# Binder design against pyruvate carboxylase subunit B

The target is pyruvate carboxylase subunit B from Ignavibacterium.

Target sequence: MNDFVSRIDDKKYSIRFLDDSRLILNGNEYRYSIKKLSSDNYVLTIKDKSFLCTVIENRNSSNEILINGNLQKVIAHTLIADKAEELLKSQSQFHSSGMIVKAPMPGLILKIKKQNGDFVERGETVMILEAMKMENEIRAPISGTLTLNSIKEGTSVEKNTKLFEIK

Starting minibinder: VFRLRVSFRFGDEDYDFEFEIDDPTFPYVEFWIDDNGDVNFEFVYFDADGRANAFDFTQRPRRRRR

Every structure here, and every gain, loss or tie, is a computed estimate rather than a measurement.

## Round 1: F55M

With F55M, the binder is predicted to bind more tightly, and this becomes the working design. In the loop before strand 6, phenylalanine lies against target K102, A103 and P104. Methionine keeps K102 and P104 and trades A103 for N160 as the binder repositions. A flexible chain may fit here better than a ring.

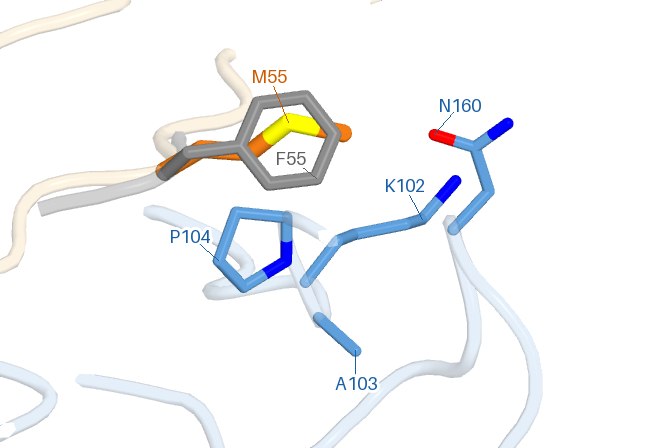
F55M beside target K102, A103, P104 and N160, with the old side chain gray, the new one orange and target residues blue. The close-ups each come from a single predicted structure, whose polar contacts are dashed; the text counts only contacts that most of the models share.

## Round 2: E13L

E13L brings a predicted loss and is dropped. The strand 2 glutamate has no stable contact, whereas leucine reaches target M134. However, the binder shifts and its E20 loses a backbone hydrogen bond to target N160, which may outweigh the added packing.

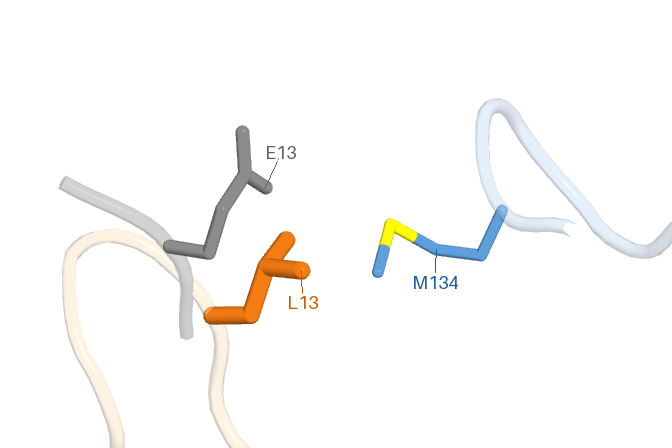
E13L near target M134.

## Round 3: S7R, D22E, E42N

Together, S7R, D22E and E42N yield a predicted gain and join the working design. Binder positions 7 (strand 1) and 22 (a loop) make no lasting target contact before or after. On strand 4, E42's salt bridge to target R122 gives way to a hydrogen bond from N42 to target R139. In the shifted pose, binder E13 meets target M134 and binder E18 forms a backbone hydrogen bond with target K159. No single replacement can be credited.

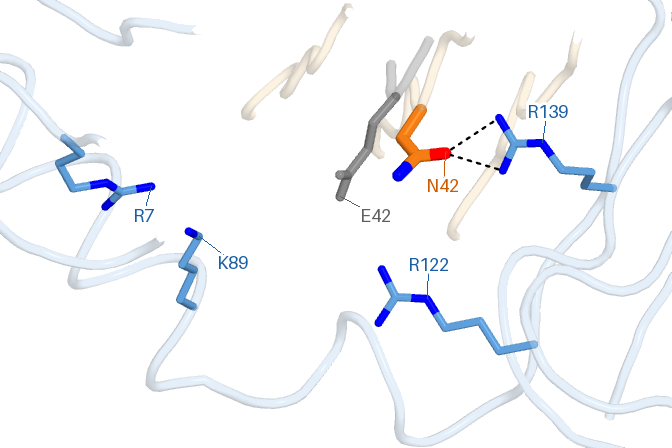
E42N with target R122 and R139.

## Round 4: G11E, Y15K, Y28F

G11E, Y15K and Y28F are predicted to weaken binding and are not kept. Loop position 11 stays off the interface, while F28 on strand 3 picks up target A81. On strand 2, lysine only grazes target M134, where tyrosine rested, and binder E13, F17 and E18 lose contacts too. Loosening this strand may be the cost.

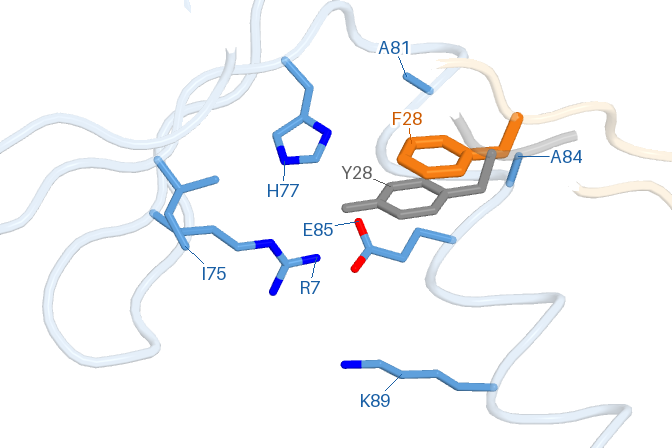
Y28F near target H77, A81 and A84.

## Round 5: R9Y

R9Y makes binding far less likely, by the model. Neither side chain at this strand 1 position engages the target. The pose moves and binder E20 loses its bond to target N160, but the contacts do not explain so large a drop.

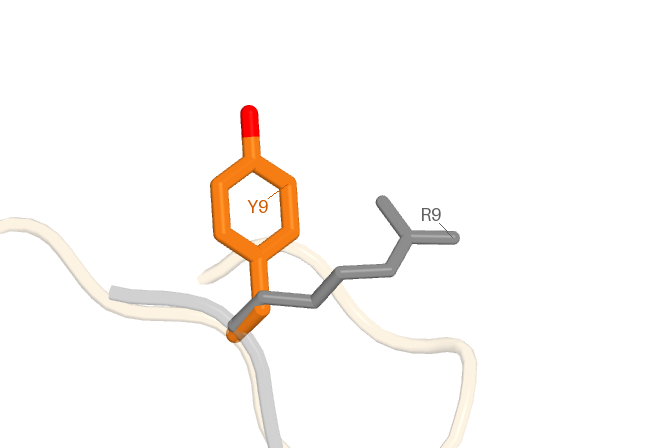
R9Y, with no target residue close enough to draw.

## Round 6: G11E

G11E alone leaves predicted binding about the same and is not adopted. Neither loop residue has a stable target contact, though binder E13 slips off target M134. This replacement alone seems unlikely to account for round 4.

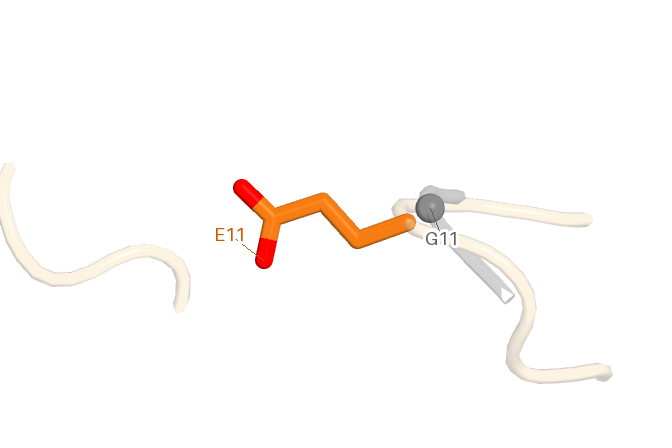
G11E, with no target residue nearby.

## Round 7: D56V

D56V causes a large predicted loss. On strand 6, valine preserves the backbone hydrogen bond with target R139 and the contact with P141, but no longer packs against R139. Binder F41 and N42 also lose their bonds to that arginine. A short acidic side chain plausibly helps hold it in place.

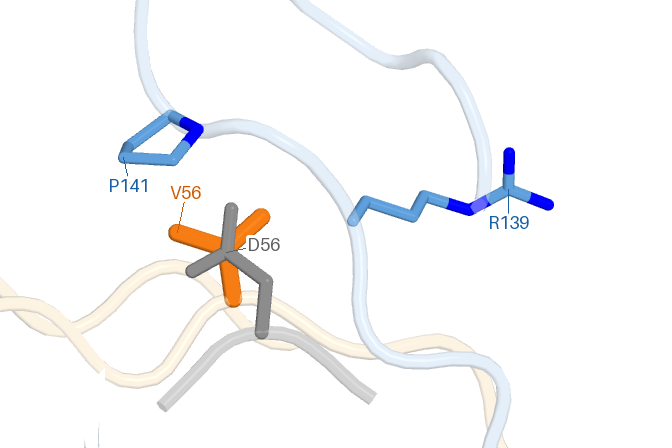
D56V beside target R139 and P141.

## Round 8: R5T, Y28F, Q59M

Combining R5T, Y28F and Q59M is predicted to make binding much weaker. Binder positions 5 (strand 1) and 28 lack steady contacts either way. On strand 6, Q59 lies against target M134 and N136 and hydrogen-bonds to N136, whereas methionine retains only M134. That is a plausible cause, though this round cannot isolate it.

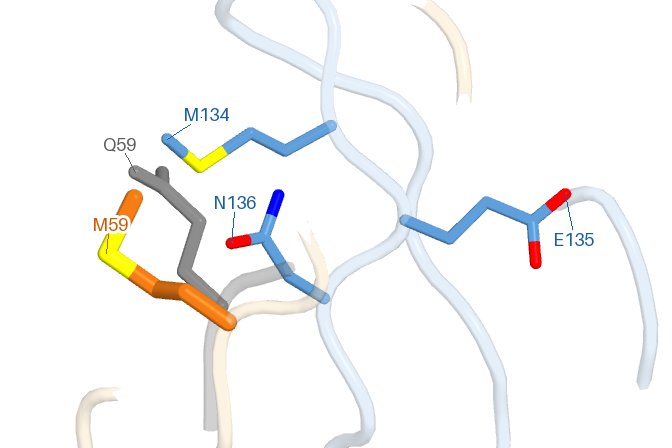
Q59M with target M134, E135 and N136.

## Round 9: Y28F, W32R, Q59M

Y28F, W32R and Q59M also produce a large predicted loss. On strand 3, F28 reaches target A84, while R32 gives up tryptophan's marginal contact with target R139. M59 again lacks the bond to target N136, strengthening the suspicion that the amide matters.

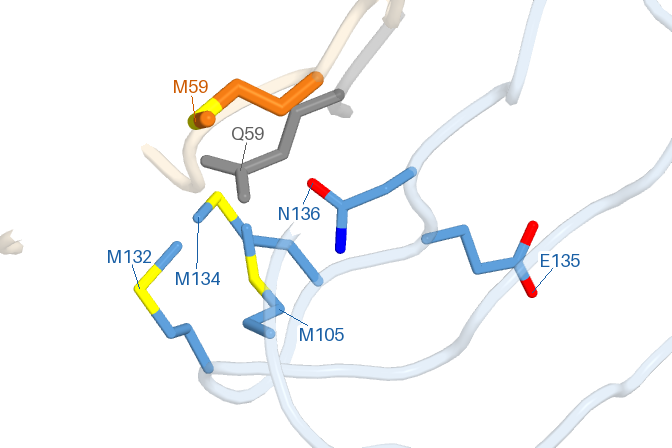
Q59M among target M105, M132, M134 and N136.

## Round 10: Y28F

By itself, Y28F makes little predicted difference, so the working design keeps tyrosine. Phenylalanine adds packing on target T78 and A81, while binder M55 leaves target N160. With round 6, this points toward Y15K as round 4's liability, although combined effects remain possible.

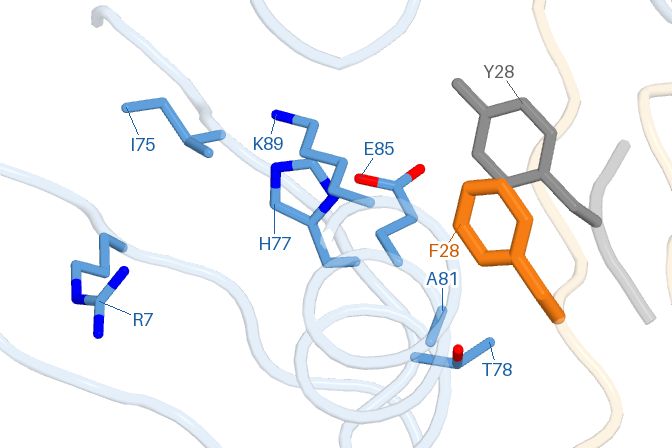
Y28F near target T78 and A81.

## Round 11: F10I, G11E, D16L

With F10I, G11E and D16L, the model finds binding far less likely. These positions span strands 1 and 2 and their connecting loop, and none contacts the target steadily before or after. Binder E13, E20 and R60 lose contacts as the pose changes, so the effect may be indirect, through the hairpin's shape.

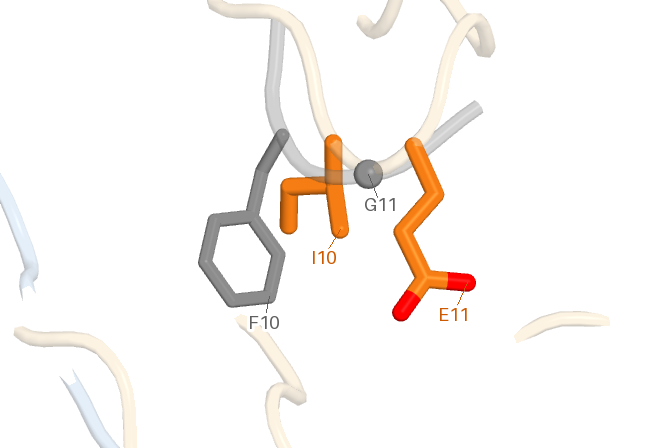
F10I and G11E, with no target residue in range.

## Round 12: M55Y

The M55Y variant is predicted to bind much more weakly. Tyrosine keeps target K102 and P104, regains A103 and hydrogen-bonds to N160. Yet the binder moves, breaking its E20 bond to target N160 and its N42 bond to target R139. Methionine outperforms both aromatic residues tried, suggesting that a ring here compromises the wider fit.

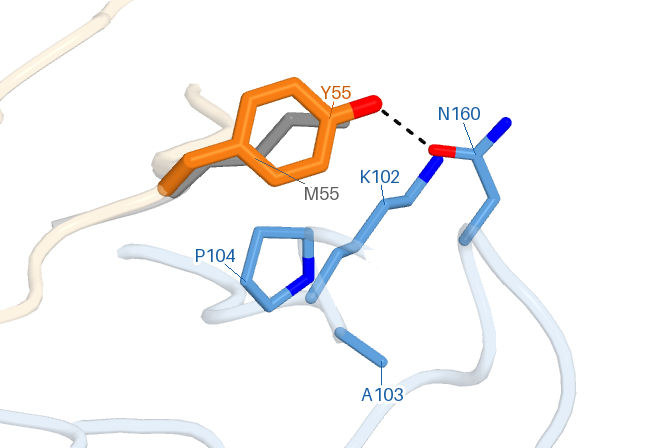
M55Y beside target K102, A103, P104 and N160.

## Round 13: R3L, F46H, R51N

R3L, F46H and R51N give a predicted loss. Binder position 3, on strand 1, stays clear of the target. On strand 4, histidine loses F46's packing against target L88, and on strand 5, asparagine only brushes target I100, where R51 rested. Strand 2 contacts also fall away. Reduced nonpolar packing may be responsible, but the replacements cannot be separated.

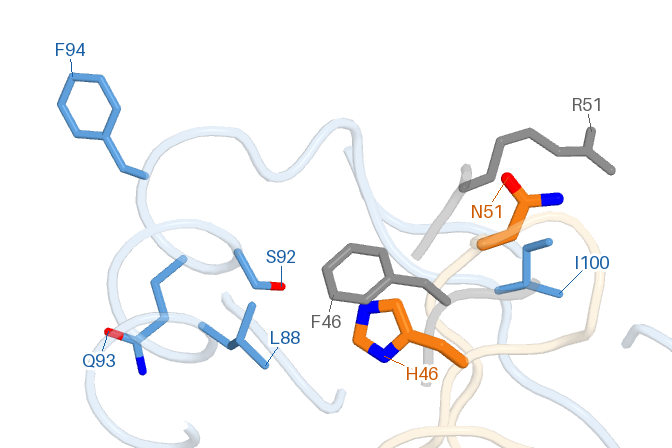
F46H and R51N near target L88 and I100.

## Round 14: E13D, Y28F, F46M

Predicted binding falls steeply with E13D, Y28F and F46M. In the working design, E13 forms a salt bridge with target K133 and lies against M134; the shorter aspartate does neither. Binder F28 meets target A81, and binder M46 trades target L88 for L87 and Q91. The changes at 13 and 46 are both plausible culprits.

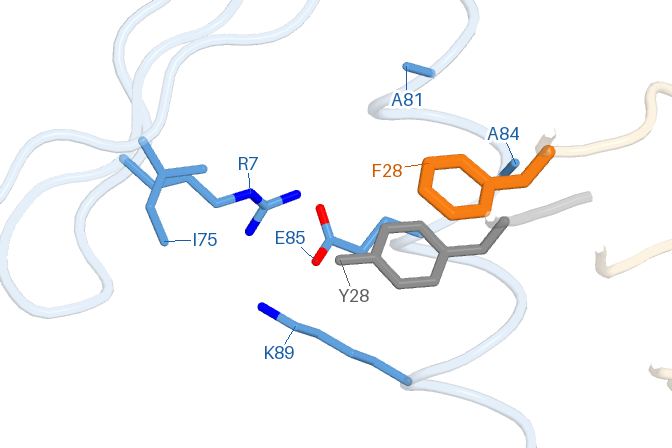
Y28F near target A81 and A84.

## Round 15: F46L

F46L alone incurs a large predicted loss. Leucine scarcely reaches target L88, and binder E13, N42 and M55 lose contacts in the altered pose. Histidine and methionine also lose L88, so phenylalanine's broad nonpolar ring seems to matter beyond hydrophobicity alone.

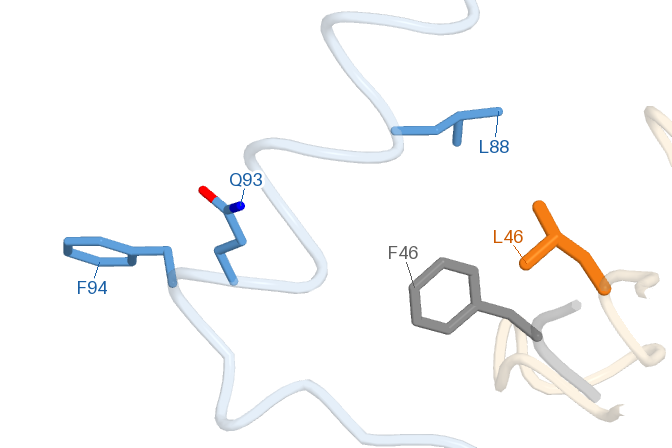
F46L near target L88, Q93 and F94.

## Round 16: F26Y, D56E, F57Y

F26Y, D56E and F57Y leave the binder far less likely to bind, by the model. In its loop, Y26 packs on target K83 and L87, where phenylalanine only skimmed A84. On strand 6, E56 keeps target R139 but loses P141. Y57 retains phenylalanine's packing partners but loses its backbone bond to target R139. This strand may tolerate little extra bulk, though no replacement is isolated.

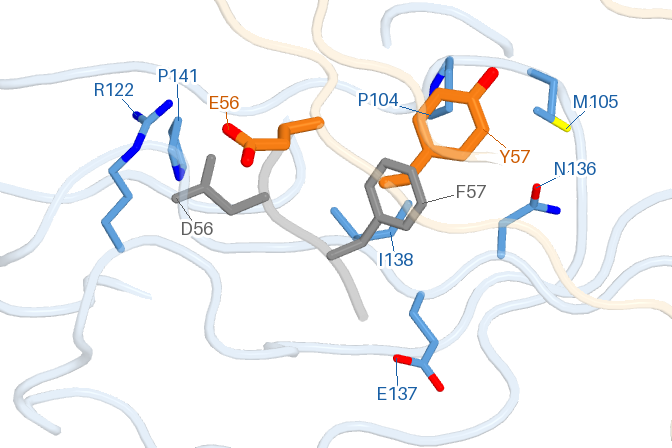
D56E and F57Y with target P104, M105, N136, I138 and P141.

## Round 17: Q59M

On its own, Q59M is predicted to weaken binding greatly. Methionine again keeps target M134 but loses both packing and hydrogen bonding to N136, and the binder's strand 2 contacts rearrange. This replacement could suffice to explain rounds 8 and 9, probably because methionine cannot replace the amide's hydrogen bond.

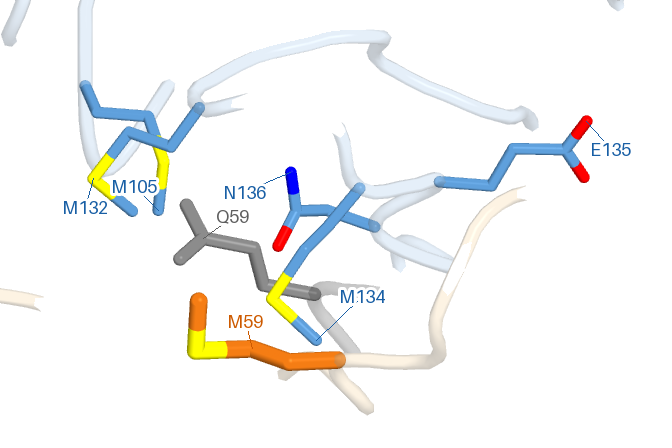
Q59M beside target M132, M134 and N136.

## The final design

The best design is the working design from round 3, carrying S7R, D22E, E42N and F55M. It shows a large predicted gain over the start, with a confidently modelled interface.

Final sequence: VFRLRVRFRFGDEDYDFEFEIEDPTFPYVEFWIDDNGDVNFNFVYFDADGRANAMDFTQRPRRRRR

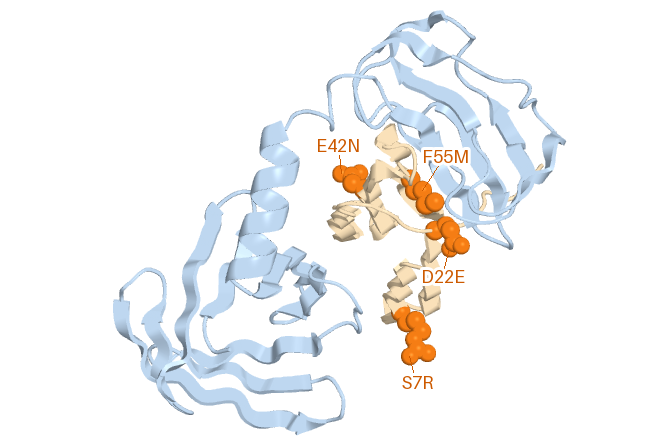
The final complex, target pale blue and binder pale orange, with side chains changed from the start as orange spheres.

## What this target wants

The predictions favor a binder that pairs its backbone with two target strands: binder A52 and A54 with target I100 and K102, and binder D56, T58 and R60 with target R139, E137 and E135. Binder R60 and R62 add salt bridges to target E137 and E130.

Single replacements give the clearest side-chain preferences: flexible methionine at binder position 55, aspartate at 56 beside target R139, glutamine at 59 for target N136, and phenylalanine at 46 against target L88. Binder E13 and R9 are also worth keeping, the latter for unclear reasons. Evidence from combined replacements more tentatively supports binder Y15 against target M134, N42 near target R139, and F57 among target P104, M105, N136 and I138.

The predictions disfavor aromatic rings at 55, a smaller side chain at 46, and nonpolar replacements for D56 or Q59. Extra local contacts are no guarantee of a predicted gain, especially when the binder shifts and loses hydrogen bonds elsewhere.